# Side-chain edits in a minibinder against a radical SAM protein

This site, on a bacterial radical SAM core domain-containing protein, poses a mixed chemical problem. Its loops and a short helix place nonpolar side chains beside exposed backbone groups and arginines, and a helical binder of 71 residues has to accommodate them together. All structures and changes in binding described here are computed, not measured.

Target sequence: MNNRAQRTEIYYAEPVYRPPSEAYSLLVQATVGCSAAAAGRCYFCGSPLFHKTIPEKRFRIRPTDEIIQDIEIGRRQYGSGVEKIFLLDSNALIMKTPELLKILKRCYEIFPHLKQVSCYACCDDILRKSDEELTQLRESGLKLAFIGLESGDQETLDLMNKGVTVQDQIDAVVKANRAGIQTSVTVIIGLGGRKLYEQHAINTGKAAGAMNPTYFAALTLMVVPGTPLDDMVRRGEFELVTDPNEILKELELMIQNIDAPGPVEFRTNHASNYLPLRGTLPQDKEKLLRTIRSAINDPSKLRPEFLRGL

Starting binder: NERVRRLLQLVRQLGFSPEIIREIEKAADNPTPENMLRFLMAVKEEMKKYGKTPDKMLFFQQGLEIYDDLQ

Structure prediction before any mutation:
Amino acid sequence: MNNRAQRTEIYYAEPVYRPPSEAYSLLVQATVGCSAAAAGRCYFCGSPLFHKTIPEKRFRIRPTDEIIQDIEIGRRQYGSGVEKIFLLDSNALIMKTPELLKILKRCYEIFPHLKQVSCYACCDDILRKSDEELTQLRESGLKLAFIGLESGDQETLDLMNKGVTVQDQIDAVVKANRAGIQTSVTVIIGLGGRKLYEQHAINTGKAAGAMNPTYFAALTLMVVPGTPLDDMVRRGEFELVTDPNEILKELELMIQNIDAPGPVEFRTNHASNYLPLRGTLPQDKEKLLRTIRSAINDPSKLRPEFLRGL
Amino acid sequence: NERVRRLLQLVRQLGFSPEIIREIEKAADNPTPENMLRFLMAVKEEMKKYGKTPDKMLFFQQGLEIYDDLQ
């Protein structure tokens, strides 16, 4: 029970993952694992493989006192200059609001230059909180949520066993936005395969517009060996889109269908992508489309394969 | 280059091979596209040889963003 009094190091249930934009944030383990991965959902995701081989990654909510102990250790270890904290792992908003508020309060009490606390968020966890609870969290310094939409196309989400509706994901992002929490939404180009690529692109663009997130990023599907998606590809049940020109045309179609009030900061700088893009929607929409079109059938404009991927 | 120096600080805190540390140190001293490419290739080789970890993947991504901006 009393690990708080004895520990000198921050507890991490390794491996831990963070968005690239949180590379220099202090990491604090609030929850462990991912409830969706524990349920065997998300056929494209490698996290279920880690859970199968690492018992310490079993989904759980950590006791608030242990989390606060880690925050205090972090203050001693990294000093007063910490500007951002990222709450691990995938489900920090599953925690009850009073417990999250205690954690946030302690973060800002002992880090005088702290500007932001952020986390990954699942749409169900956002929807379960009232508008008032989300406003309290925002006012207490929870300023950014990272949300994996993956696709705005329901058939694609069902094929991947995501276990959510597109409308719930839209509603969650809109609800977070309404509370003043910034949102970073990620989608996966190629996730619909050859069969669903057109509706995946169109409906993902429409969902991004309806969400009107602060940040919107696209990744390109790379199949992780040993996942259910890998099995589906091997069995001929899912046909990958592998031609870079077809991937770029899918991206073009998606962006064409984004009608957001904005500003939305758009990026495709992830290593999985063939073409690193950056712009602000809606202002840069036509510039982004022109850049994509100029790269179609011009391999000299694409990231070479030895630099693509992680 | 401030971004490269921040990468170097983080790499020193983690258990990367001496090869990666030497490559990012060269890039910190002289942040050219060529030096950043050497760093990226060294991280790729380490991931191939010893497996991927979240930290190695993250550093590759950070380095790649710097490399893309230098082009």

Each variant is made from, and compared with, the working design, meaning the best so far. Edits are always in the binder.

## K52M and D68R

Loop residue K52 lies against target L310 and hydrogen-bonds to its backbone. D68, in helix 4, touches target P276 and forms a salt bridge with target R303. Predicted binding is greatly reduced, with no reliable placement of the binder. Repulsion between arginines and a lost hydrogen bond could both contribute.

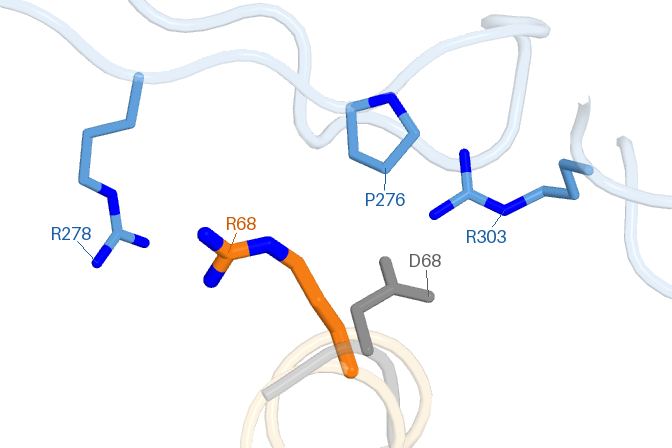
D68R, overlaid on the earlier pose near target P276, R278 and R303, with the old side chain gray, the new orange and target residues blue. The close-ups each come from a single predicted structure, whose polar contacts are dashed; some don't hold up in repeat predictions, and the text doesn't count them.

## L58P

L58, in helix 4, rests against target R18, P20 and A23. The modelled interaction gets weaker. Proline loses target P20, although binder F59 and Q62 gain contacts with target A23 and Y24, respectively. Lacking a backbone NH, proline may also strain the helix.

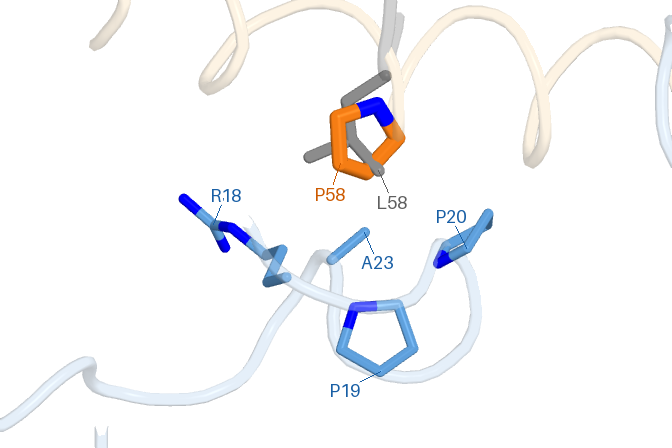
L58P beside target R18, P19, P20 and A23.

## M41V and Y67M

M41, in helix 3, contacts target F306, and Y67, in helix 4, contacts target L307. Predicted binding is essentially unchanged, and neither edit is kept. Valine still reaches target F306, while M67 only grazes target L307 and binder L40 loses it. This patch seems to tolerate some nonpolar substitution.

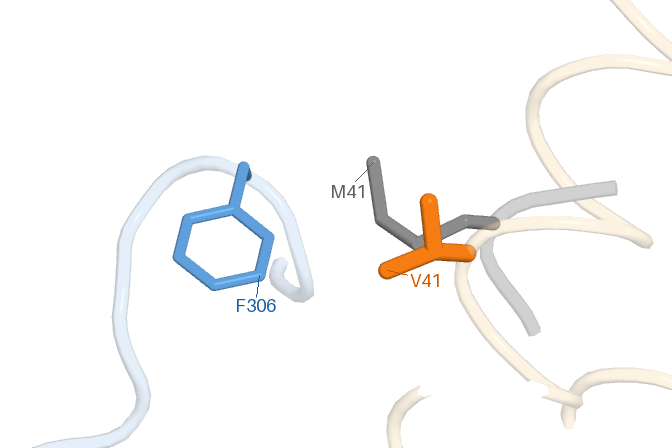
M41V beside target F306.

## Y67L

The tyrosine against target L307 now changes alone. The variant outperforms in silico and becomes the working design. Leucine hardly reaches target L307, but binder M57 gains contact with target Y17. A small shift of helix 4 may be responsible, since the local contact does not explain the gain.

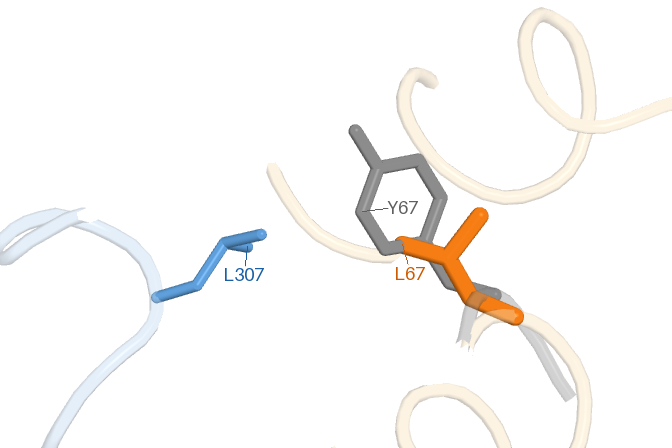
Y67L beside target L307.

## Q61H and E65Q

In helix 4, Q61 touches target P20 and H270 and hydrogen-bonds to the target backbone at N269 and A271. E65 touches and hydrogen-bonds to target N269. The pair is strongly disfavored by the calculation, and the binding geometry becomes uncertain. Either edit could disturb this polar network.

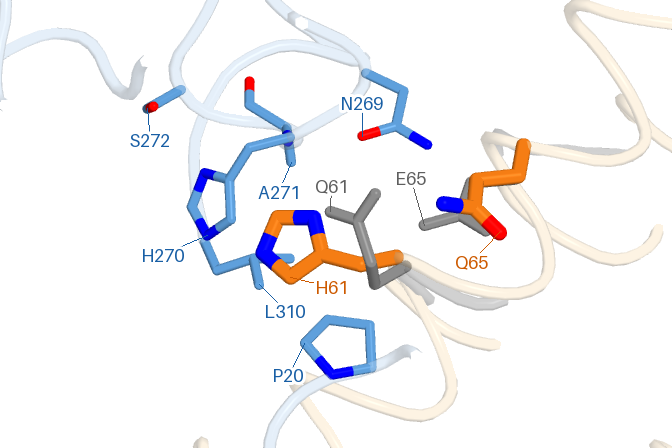
Q61H and E65Q, overlaid on the earlier pose near target P20, N269, H270 and A271.

## E65M

Only E65, the hydrogen-bond partner of target N269, is replaced. The modelled interaction gets much weaker, leaving no dependable pose. Methionine has similar reach, so the missing carboxylate is the likely cause.

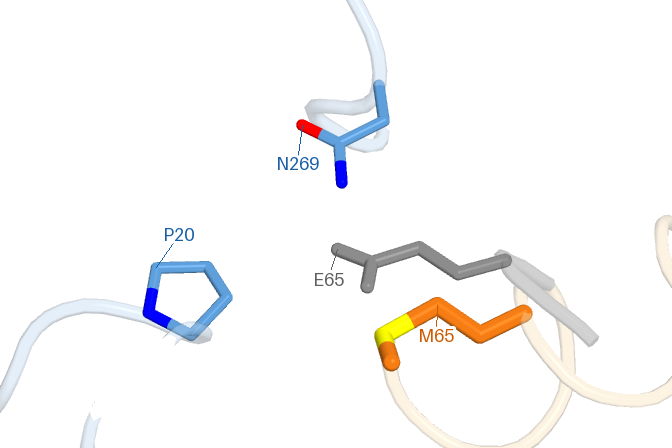
E65M near target P20 and N269.

## F16G and Q62L

Loop residue F16 has no consistent target contact. Q62, in helix 4, touches target A23 and hydrogen-bonds to the backbone of target P20. Predicted binding is improved, and both edits carry forward. G16 also lacks a consistent contact, L62 retains target A23, and binder L7 loses its backbone hydrogen bond to target Y24. Leucine may suit this nonpolar patch, but an effect of glycine on the loop cannot be excluded.

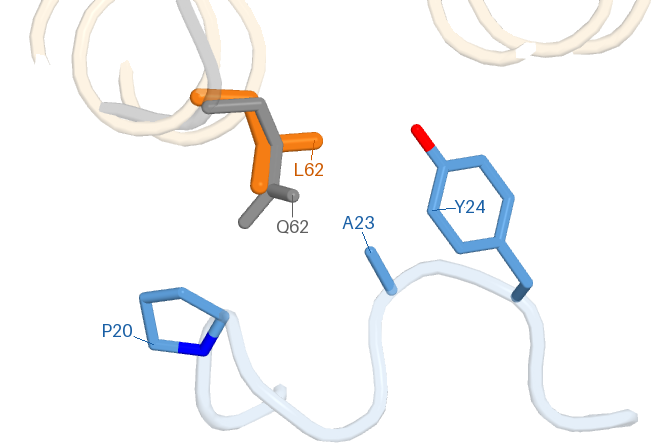
Q62L beside target P20, A23 and Y24.

## L7V and K52N

L7, in helix 1, brushes target Y24, while K52 touches and hydrogen-bonds to target L310. By the model, this variant is far less likely to bind. V7 remains marginal, and N52 leaves target L310 for faint contact with target V224 and P225. Losing the long, charged lysine is a plausible cause, though it is not isolated.

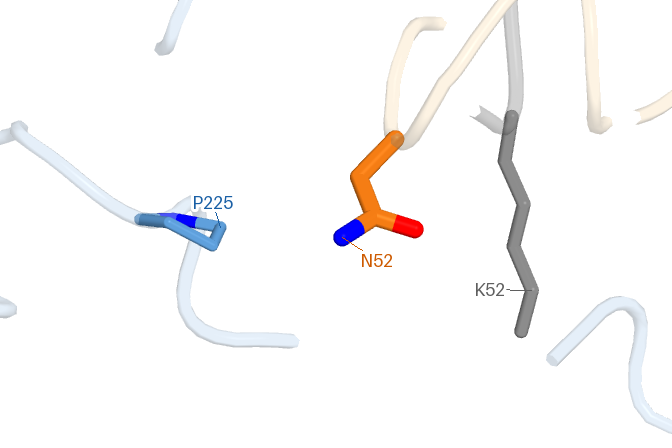
K52N near target P225, with the old binder overlaid on the new pose.

## L10R

L10, in helix 1, sits against target Y24. The variant underperforms badly in silico and has no well-defined placement. Arginine probably brings a poorly accommodated charge into a nonpolar contact.

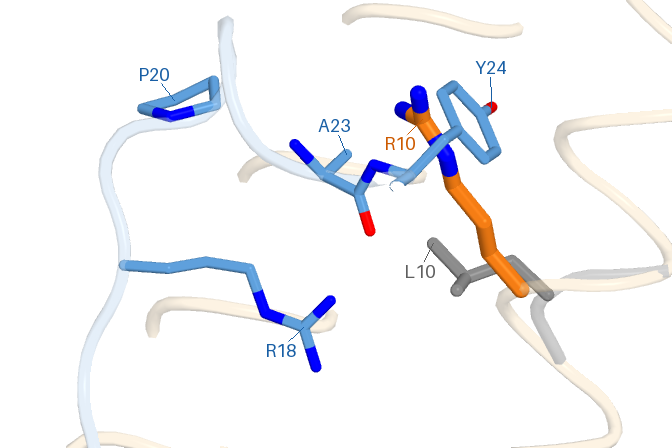
L10R, overlaid on the earlier pose near target R18, P20, A23 and Y24.

## E65H

Histidine replaces the glutamate bonded to target N269. Predicted binding is sharply reduced, and the new contacts are uncertain. Histidine can form hydrogen bonds, so this result, together with the methionine and glutamine variants, suggests a need for glutamate's particular charge or geometry.

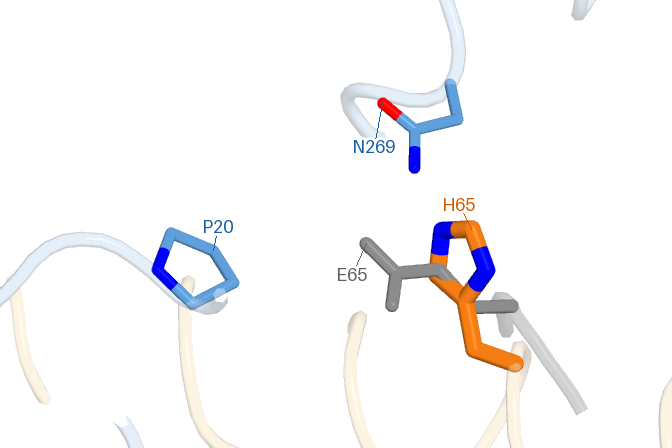
E65H, overlaid on the earlier pose near target P20 and N269.

## D69E

In the working design, D69 of helix 4 forms a salt bridge with target R278. The calculation strongly disfavors the edit and yields no trustworthy pose. Charge is conserved, so the extra methylene may misplace the carboxylate.

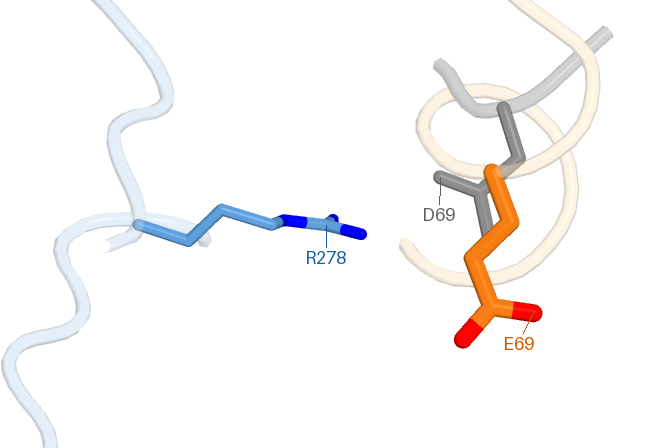
D69E near target R278.

## R6K and D69E

R6, in helix 1, leans on target Y24, and D69 pairs with target R278. The modelled interaction becomes far weaker, without a settled arrangement. D69E alone suffices for such a loss, so little can be inferred about R6K.

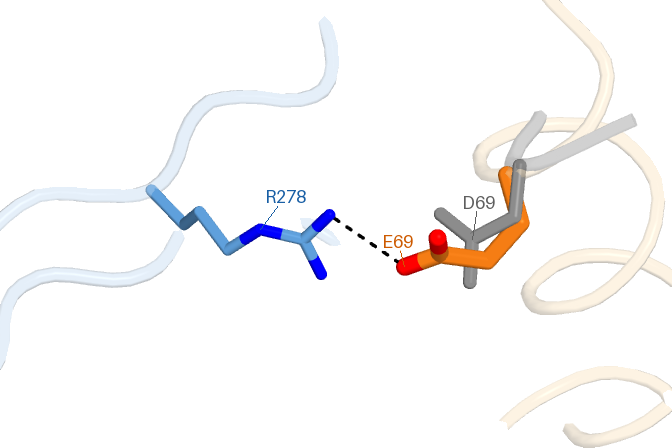
D69E in the double variant, near target R278.

## K52E

This edit reverses the charge of the lysine bonded to target L310. Binding is much less likely, by the model. Glutamate still touches that leucine but cannot donate the hydrogen bond. Because L310 ends the target chain shown, its terminal carboxylate may also favor a positive neighbor, which methionine and asparagine likewise fail to supply.

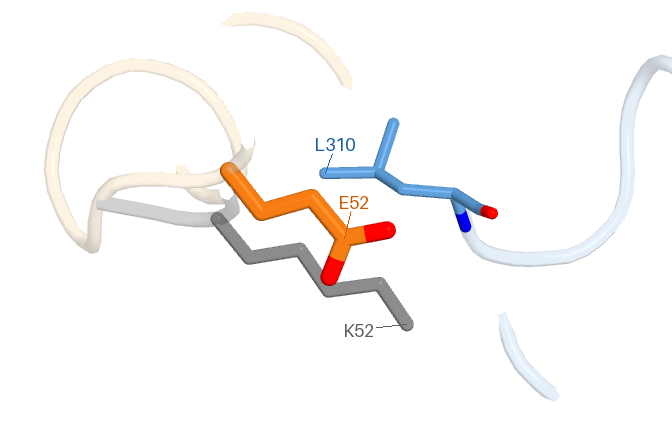
K52E beside target L310.

## M41F and M57K

M41 touches target F306, while M57, in helix 4, contacts target Y17 and L310. In silico, the pair underperforms by a wide margin, and the binder cannot be placed reliably. Crowding by phenylalanine and burial of lysine's charge are both possible reasons.

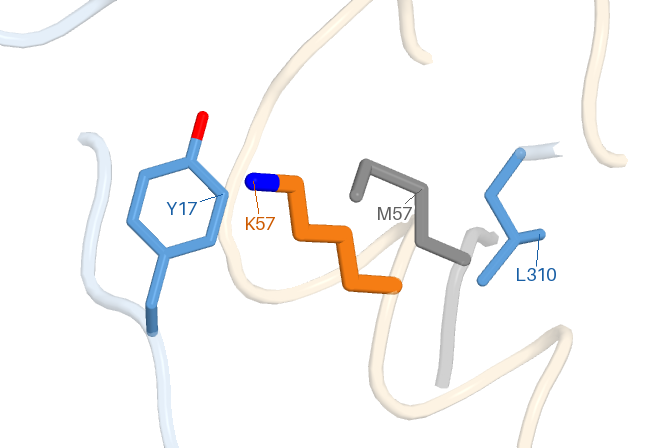
M57K, overlaid on the earlier pose near target Y17 and L310.

## R6L and L67Y

R6 contacts target Y24, and L67 just reaches target L307. The modelled interaction gets stronger, and both edits enter the working design. L6 keeps target Y24, and binder L7 regains its backbone hydrogen bond there. The restored Y67 settles against target L307, which binder L64 no longer touches. Since leucine was favored at 67 earlier, R6L may drive the gain, but no variant isolates it.

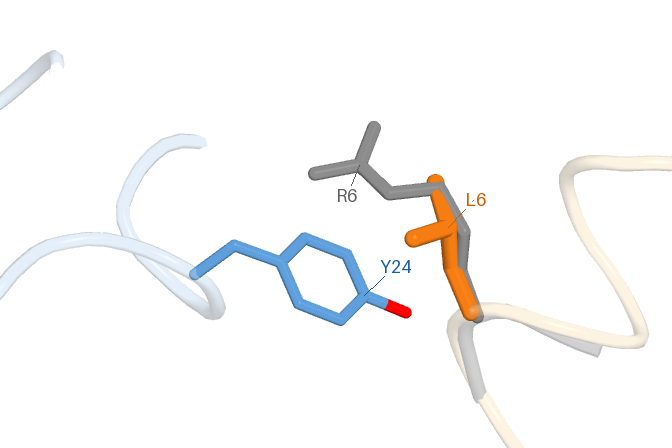
R6L beside target Y24.

## L6R and D68E

L6 lies against target Y24, and D68 engages target P276 and R303. The calculation shows no clear preference, so the working design stands. R6 retains its contact, and E68 keeps the salt bridge but loses target P276. Binder Q13 gains a hydrogen bond to target Y78. Target L307 trades binder L37 and L40 for L64, and binder L62 loses target P20. These changes may offset one another.

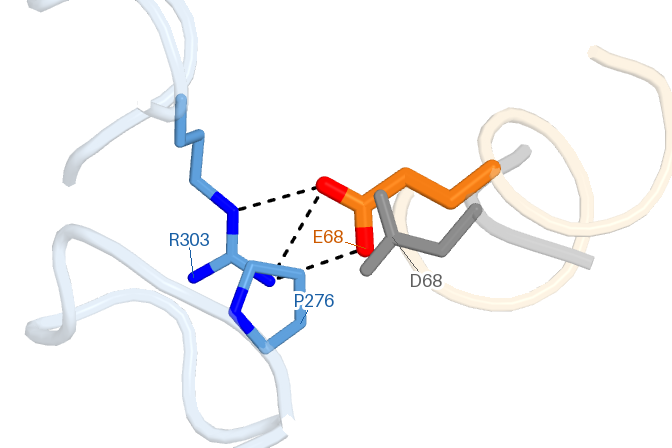
D68E near target P276 and R303.

## F60D and Q61N

F60, in helix 4, nestles among target A271, L307 and L310, while Q61 bonds to the target backbone at N269 and A271. Predicted binding is severely reduced, and no credible pose emerges. Aspartate probably puts charge in a nonpolar pocket, and asparagine may be too short for the hydrogen bonds.

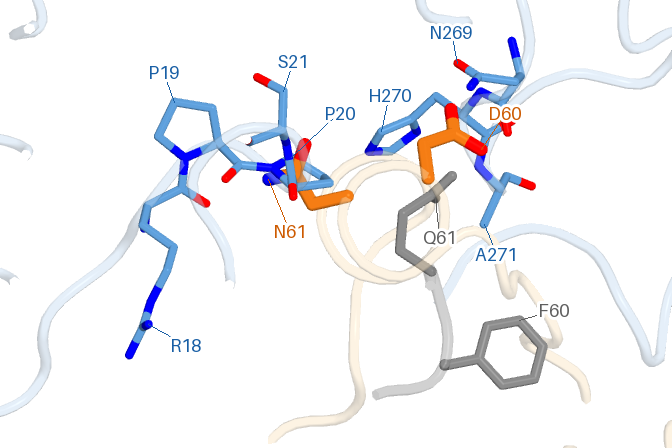
F60D and Q61N, overlaid on the earlier pose near target P20, N269, H270 and A271.

## The design carrying R6L, F16G and Q62L

The best design overall is: NERVRLLLQLVRQLGGSPEIIREIEKAADNPTPENMLRFLMAVKEEMKKYGKTPDKMLFFQLGLEIYDDLQ

Its predicted binding is greatly improved over the start, and its interface is modelled with confidence. Position 67 has returned to tyrosine.

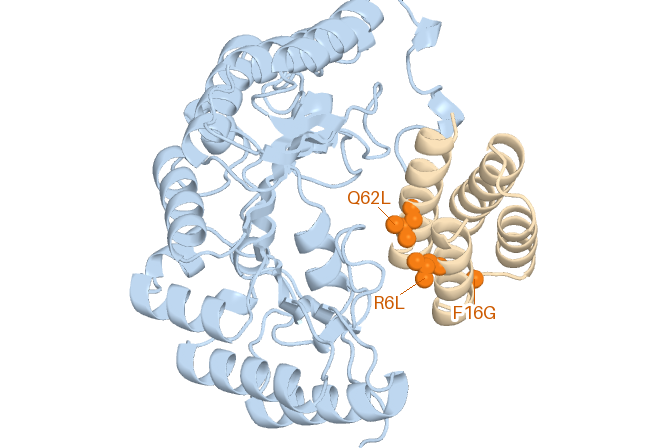
The final complex, with the target pale blue, the binder pale orange and side chains that differ from the start as orange spheres.

## What the predictions favor

Helix 4 carries most of the modelled interface. Binder P54, L58 and L62 cover the target loop from P15 to A23, while binder M57, F60, L64 and Y67 meet the target's C-terminal region. The predictions favor largely nonpolar side chains there, and the best design also sets leucines 6 and 10 against target Y24. Binder positions 41 and 67 appear to allow some hydrophobic variation.

The favored polar contacts are more specific: binder E65 with target N269, binder D69 with target R278, and binder K52 beside target L310. Paired edits also suggest keeping glutamine at 61 for the target backbone and an acid at 68 for target R303. The predictions argue against proline at 58, arginine at 10, an acid at 52, replacing E65 and lengthening D69. Less directly, they argue against charge at 57 or 60 and a positive residue at 68.